Side-chain changes in a nanobody directed at the copper chaperone PCu(A)C

The site on the copper chaperone PCu(A)C posed a mixed chemical problem. Its strands and loops placed methionines and phenylalanines among histidines, positively charged side chains and exposed backbone, so a binder had to cover nonpolar surface while accommodating the polar groups beside it. All structures and binding outcomes described here were predicted by computation, and none came from an assay.

Target sequence: MKISHCTFLFLLSVFFMGANAHAEHNCARDAFAFASLKGVAHGAAFMTLHNPTKHEWNITKVTSDRAARTELHDHEHNAQGVMRMVHLKQLTIPAGASVSLAPSGKHVMLFDVKTPLVAGESFTVVFSDNNHIVCTVPITVRDR

Starting nanobody sequence: EVQLVESGGGLVQAGGSLRLSCVASGIDLDDIINAWYRQPPGNERDWVATIFHDSTTYADSVKGRFTVSRDNAKNTLYLQMNSLEPEDTATYYCWDFPFQIWGQGTLVTVSS

Folding the sequences together gives this model.
Amino acid sequence: MKISHCTFLFLLSVFFMGANAHAEHNCARDAFAFASLKGVAHGAAFMTLHNPTKHEWNITKVTSDRAARTELHDHEHNAQGVMRMVHLKQLTIPAGASVSLAPSGKHVMLFDVKTPLVAGESFTVVFSDNNHIVCTVPITVRDR
Amino acid sequence: EVQLVESGGGLVQAGGSLRLSCVASGIDLDDIINAWYRQPPGNERDWVATIFHDSTTYADSVKGRFTVSRDNAKNTLYLQMNSLEPEDTATYYCWDFPFQIWGQGTLVTVSS
Repeated sequence: MKISHCTFLFLLSVFFMGANAHAEHNCARDAFAFASLKGVAHGAAFMTLHNPTKHEWNITKVTSDRAARTELHDHEHNAQGVMRMVHLKQLTIPAGASVSLAPSGKHVMLFDVKTPLVAGESFTVVFSDNNHIVCTVPITVRDR
Repeated sequence: EVQLVESGGGLVQAGGSLRLSCVASGIDLDDIINAWYRQPPGNERDWVATIFHDSTTYADSVKGRFTVSRDNAKNTLYLQMNSLEPEDTATYYCWDFPFQIWGQGTLVTVSS
């Protein structure tokens, strides 16, 4: 008894390997925090955020396992040009746009860091649009 | 321009008192973290005290002798130093977070 030849169905199925596995990986550059100073239980993280998607981001939440509480902050200027720190409840990043998070501007505040930040360590900051994660950022700790 | 300017240092005998001031310009000290550090001659800068909102913390070597406070109306950070010891001799710096700006310092010399 001969086993019948399987019909070769030549499916021209282009295998689109999902390039989406690291979408949130390409969403930041130059991400760092300074090593902790003795006596200060708080930190800040800085980076350039980039929205590589075709959809606007409305970031309403930032988290990190390294801190008890994590917030986006910015500075306001009064009529005399005096800056004060304010909590940002939302950060909007248009499709394809970038936003700089820097000491004199918008930044990530890390409240009650669980262990002091030591140069050479890495930790993660996660940005979410409501309940949807849009960007996960590895932060490198460096000397002052 | 953002600046922190310390003043109130000087020469004082052991057991004496001094109050240091740190006046900020270009930033509002309200709702940020402020700290005092000191650098003894020939040594590294060391932490003295931190204030954030109503919470204060102190290095063990100054607990009960030093008090950090802030006057938001004057945009000024204070360090009240009582029962001064020769080991308190240092240049005292104020510092802020998150801007991480240092003042130029004010020298305190405690003679025995």

Residues were numbered sequentially along each chain, without an antibody numbering scheme. In the starting model, the binder's CDR1 loop ran beside target M83 to M85, CDR3 covered the surface around target H42 and M109, and CDR2 and framework residues met the target loop from L37 to V40. Each mutant was made from, and compared with, the best design at that point, called the parent.

The I27P mutant was predicted to be an impaired binder. In CDR1, I27 had rested against target M83, whereas proline only grazed it, and binder I32 lost its contact with target M85. The rigid ring may have distorted a stretch whose flanking residues, G26 and D28, hydrogen-bonded to the target backbone. The parent was kept.

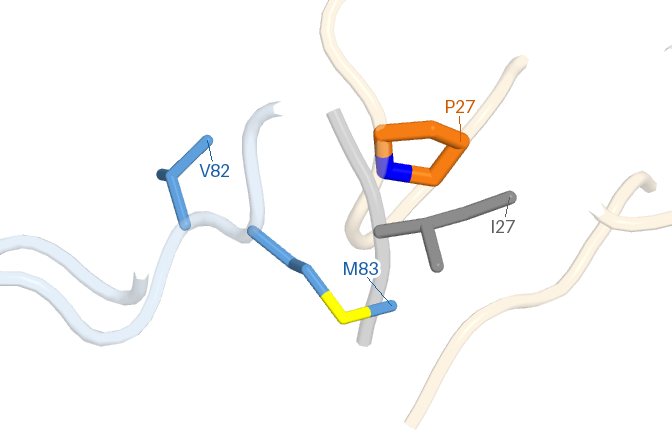
I27P near target V82 and M83, with the old side chain in gray, the new one in orange and target residues in blue. In every panel, a dashed line is a polar contact in that particular model; the description keeps to bonds found in a majority of the models.

The computed outcome of I33F for engagement of the target was a loss. This CDR1 residue kept its contact with target H42 and added one with V40. The extra contact brought no benefit, possibly because the ring was too bulky for the space, and isoleucine stayed.

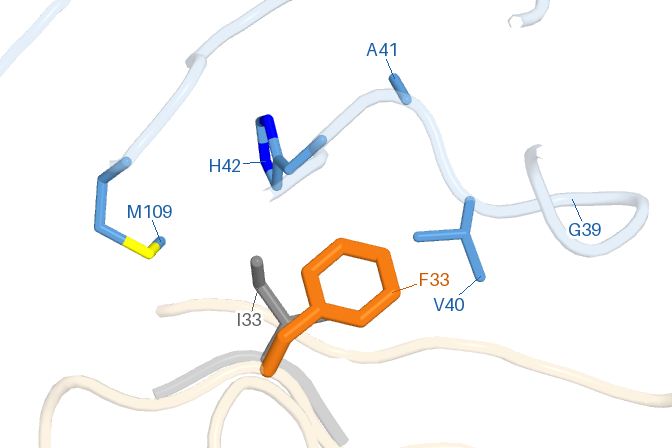
I33F with target G39, V40, A41, H42 and M109.

With D31N in CDR1, the binder was expected to bind as before. Aspartate and asparagine both lay at the fringe of target M85, so removing the charge left the contacts essentially unchanged. The mutation was not adopted.

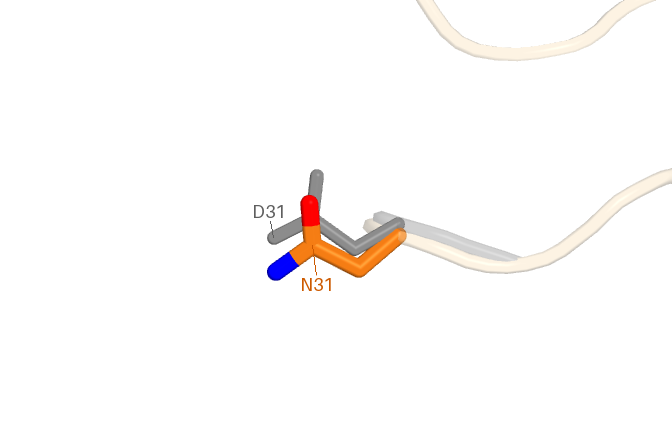
D31N, with no target residue near enough to be drawn.

Owing to I33V and F97L together, the modelled complex strengthened. In CDR1, valine preserved the contact with target H42. In CDR3, leucine still met target H42, G43 and M109 but no longer reached A44. Smaller nonpolar side chains may have fitted more comfortably around H42, although neither mutation could be credited separately. Both were carried forward.

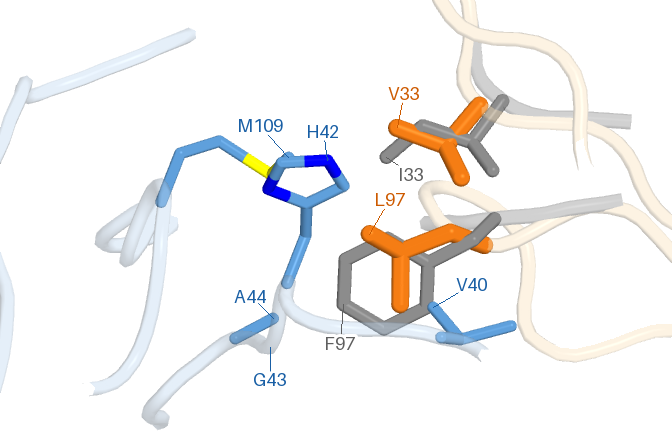
I33V and F97L with target V40, H42, G43, A44 and M109.

Relative to the new parent, L97M was predicted to be neutral for binding. Methionine touched target H42, G43 and M109 just as leucine had, suggesting that either medium-sized hydrophobic side chain suited this patch. Leucine was retained.

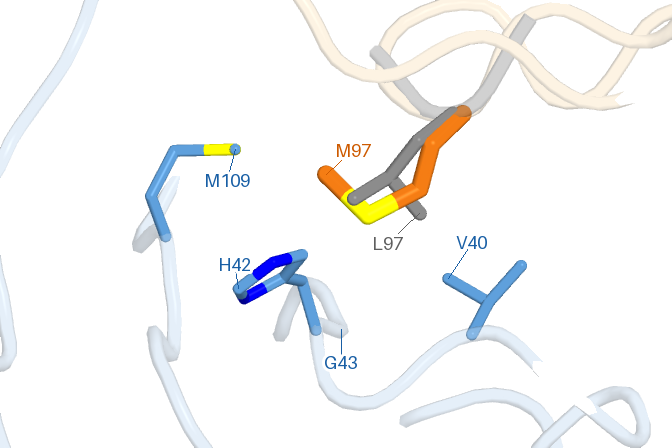
L97M with target V40, H42, G43 and M109.

The F52W mutant and the parent were computed to bind about equally. Either aromatic ring at this CDR2 position lay against target H42 and F111. Elsewhere, binder D31 gained a salt bridge to target R84, and binder P98 and F99 gained contacts with target H107 and P103, respectively. These additions yielded no clear advantage, and phenylalanine remained.

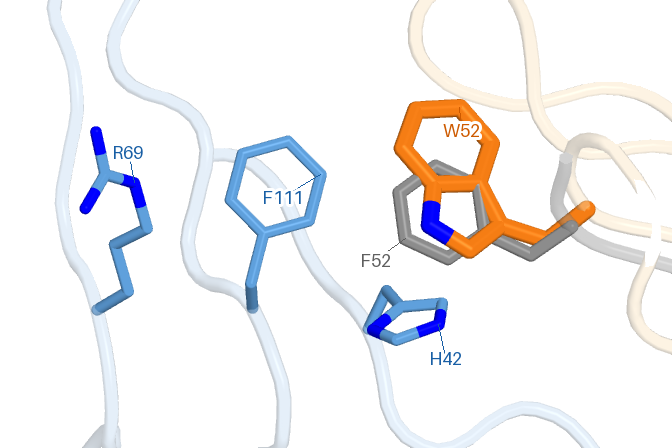
F52W with target H42, R69 and F111.

For T50I, the prediction was a severely impaired binder. In CDR2, threonine had hydrogen-bonded to the backbone of target G39. Isoleucine, which has no hydroxyl, offered only nonpolar contact with G39 and V40. It probably covered a backbone polar group while depriving it of a partner. The mutation was discarded.

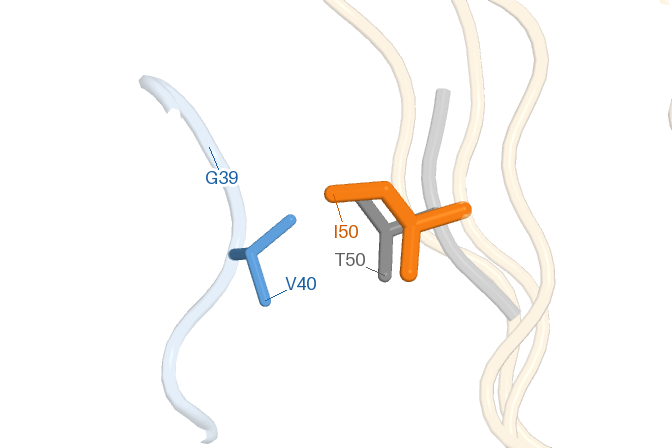
T50I beside target G39 and V40.

The predicted effect of D28L on binding was an improvement. This CDR1 position kept its backbone hydrogen bond to target M83 and its contact with R84, while leucine also reached target V82. Nearby, binder D30 formed a salt bridge with R84. Leucine plausibly supplied hydrophobic cover for the strand while another aspartate paired with the arginine. This mutant became the parent.

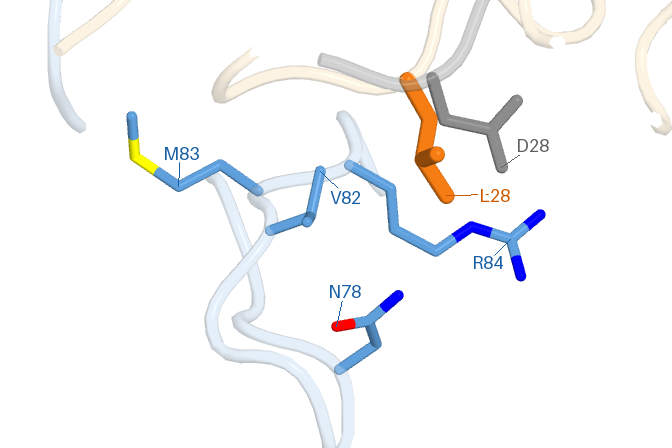
D28L with target N78, V82, M83 and R84.

Carrying I27V and T50I, the binder was expected to bind far less readily. Valine maintained the contact with target M83, and binder D31 gained a salt bridge to target R84, but I50 again exchanged the hydrogen bond to target G39 for contact with G39 and V40. Given its earlier effect alone, T50I was the likely cause. Neither mutation was kept.

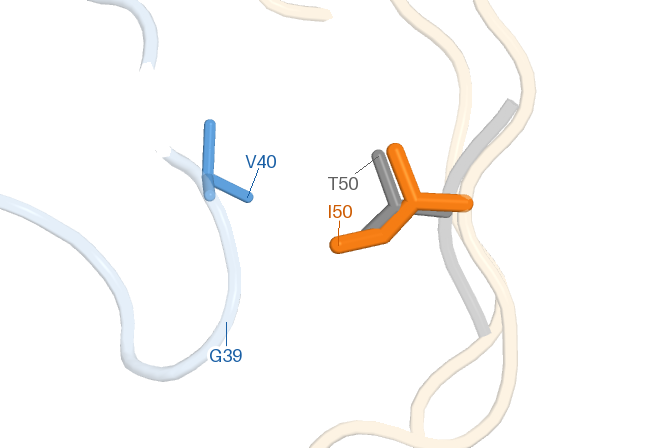
The T50I mutation of the double mutant, beside target G39 and V40.

With L97D, the modelled complex weakened greatly. Aspartate gave up leucine's contacts with target H42, G43 and M109 and touched only V40. Binder I32 also parted from target M85, and binder Q100 from target F34. The cost of burying a carboxylate against this largely nonpolar patch probably unsettled the wider interface. Leucine stayed.

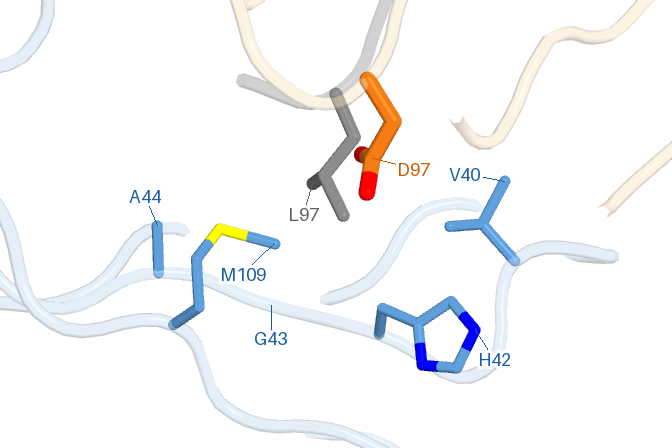
L97D with target V40, H42, G43, A44 and M109.

Q100D was predicted to benefit binding relative to the parent. In CDR3, glutamine had touched target F34 and hydrogen-bonded to target R144. Aspartate left F34 but lay against R144 and formed a salt bridge with it, while binder P98 gained contact with target H107. Here the carboxylate had a positive partner, which likely outweighed the lost contact. The mutation was carried forward.

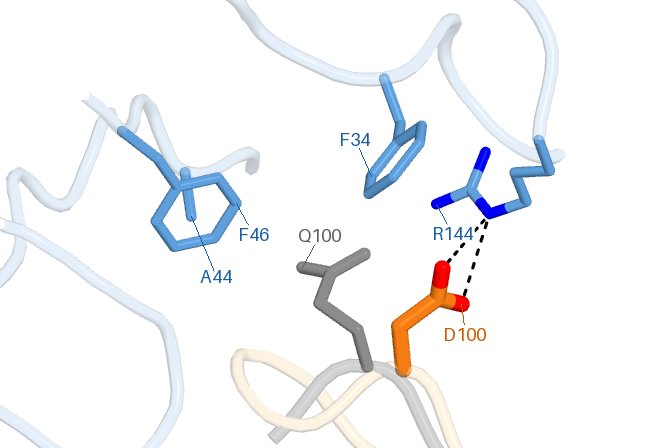
Q100D with target F34, A44, F46 and R144.

The mutant combining D31F and P98R was computed to bind more weakly than the parent. Phenylalanine settled against target R84. In CDR3, arginine retained proline's contacts with target M85 and H107, reached H75, and hydrogen-bonded to both histidines and the backbone of P103. Binder I27, however, lost its contact with target M83. That loss or the burial of a charge may have outweighed the new bonds, but the two mutations were not separated. Both were dropped.

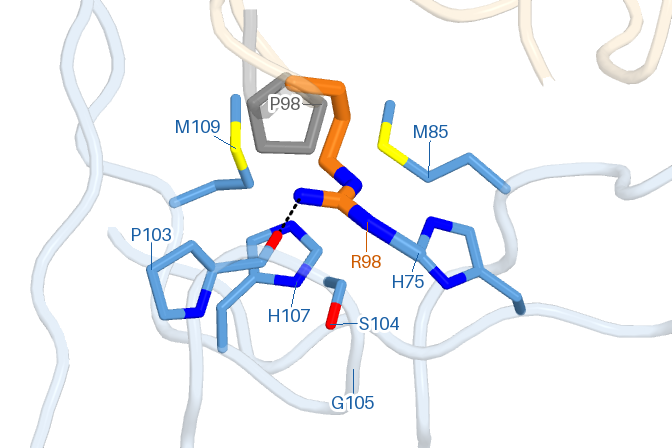
P98R with target H75, M85, P103, S104, G105, H107 and M109.

The D30Y mutant was predicted to be an equivalent binder. Tyrosine gave up the CDR1 salt bridge to target R84 and found no lasting partner, while binder D31 gained contact with target M85. The salt bridge therefore appeared dispensable, or its loss was offset. The parent was unchanged.

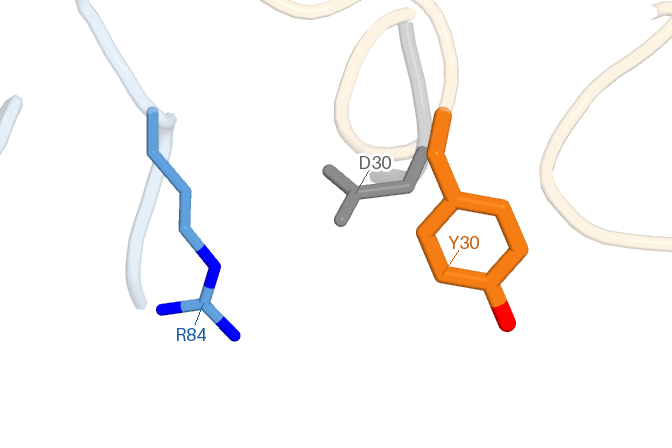
D30Y near target R84.

The computed outcome of P98I with F99L was essentially no change in binding. Position 98 kept target H107 and traded M85 for P103 and M109. Position 99 kept target P103 and S104 but released H75 and M83, and binder L97 lost target M109. This part of CDR3 seemed to accept another nonpolar arrangement, but the pair was not adopted.

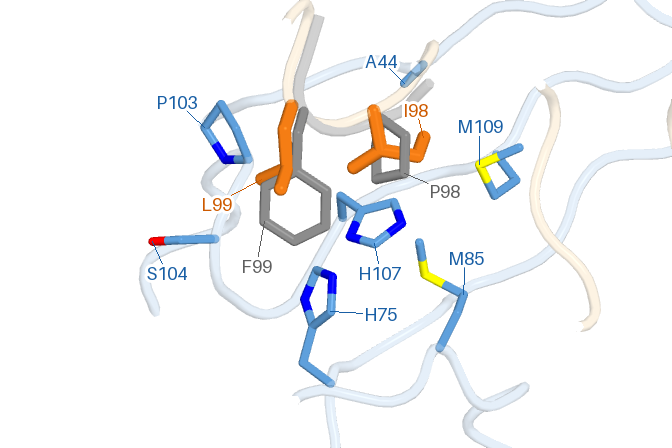
P98I and F99L with target A44, H75, M85, P103, S104, H107 and M109.

With L97W, the binder was expected to engage the target much less readily. Tryptophan added target A44 and F111 to leucine's contacts, and binder P98 reached target M109. However, binder F99 lost target S104, and binder D100 no longer lay closely against target R144. The large indole may have displaced the rest of CDR3, and leucine was again retained.

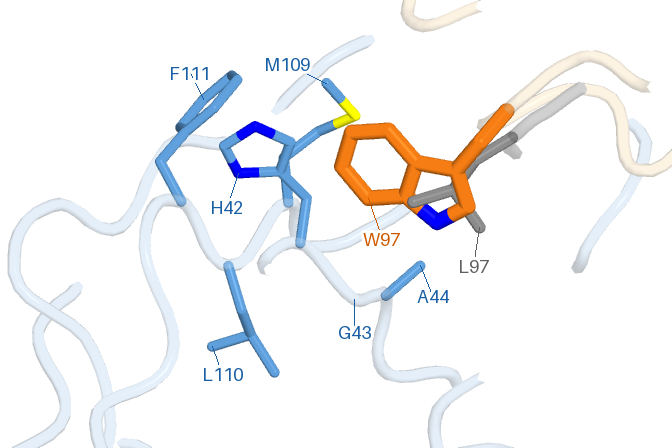
L97W with target H42, G43, A44, M109, L110 and F111.

After I27R, the modelled complex remained about as strong as before. Arginine touched target M83 as isoleucine had, presumably through the aliphatic part of its side chain. This tolerance supported the idea that proline's earlier penalty arose from its constrained shape. Isoleucine was kept.

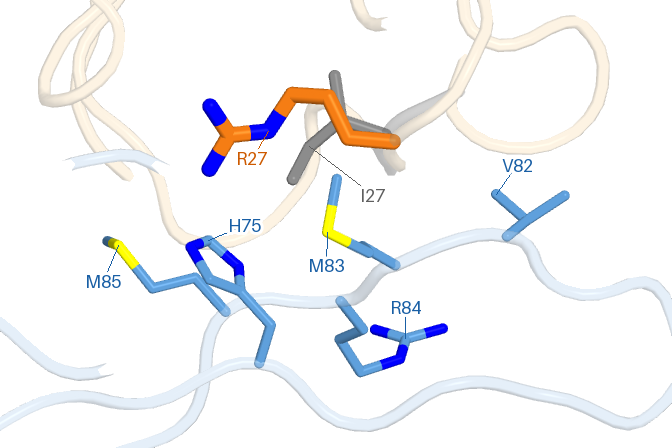
I27R with target H75, V82, M83, R84 and M85.

Made on the current parent, D31N was predicted to be beneficial for binding. Aspartate had only brushed target R84 and M85, whereas asparagine rested on M85 and hydrogen-bonded to its backbone, plausibly because an amide can donate a hydrogen bond and a carboxylate cannot. The same mutation had been neutral in the starting design, so the intervening changes may have positioned CDR1 to make this bond. It was retained.

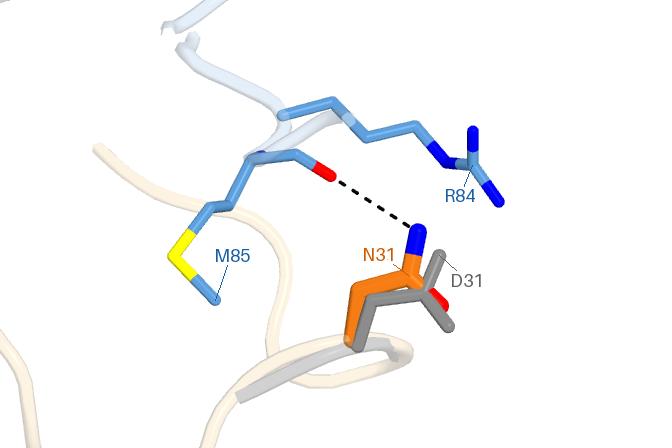
D31N with target R84 and M85.

The best design overall carried D28L, D31N, I33V, F97L and Q100D. It was predicted to bind far better than the starting nanobody, and its interface was modelled with confidence.

Final nanobody sequence: EVQLVESGGGLVQAGGSLRLSCVASGILLDNIVNAWYRQPPGNERDWVATIFHDSTTYADSVKGRFTVSRDNAKNTLYLQMNSLEPEDTATYYCWDLPFDIWGQGTLVTVSS

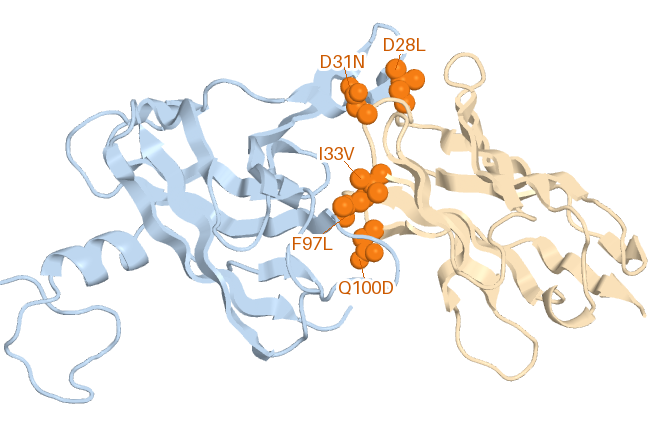
The whole final complex, with the target in pale blue, the binder in pale orange and side chains that differ from the start as orange spheres.

The predictions favored a binder whose CDR1 backbone paired with target M83 through positions 26 and 28, with leucine at 28 covering target V82 and R84 and, in that setting, asparagine at 31 bonding to the M85 backbone. Around target H42 and M109, they favored moderate hydrophobic bulk: leucine or methionine at binder position 97, alongside valine at 33. The preferred polar side chains had specific partners, with binder T50 meeting the target G39 backbone and binder D100 meeting target R144. Binder framework residues Y37, D46, W47 and W102, together with W95 in CDR3, held the target loop from L37 to V40, although they were never varied.

Binder positions 30, 52, 98 and 99 tolerated some substitution, as did 27. The predictions disfavored proline at 27, phenylalanine at 33, the combination of F31 and R98 and, most strongly, isoleucine in place of the hydroxyl-bearing T50 or an acidic or oversized residue at 97. Side chains of fitting size and polarity generally fared better than those that simply touched more of the target.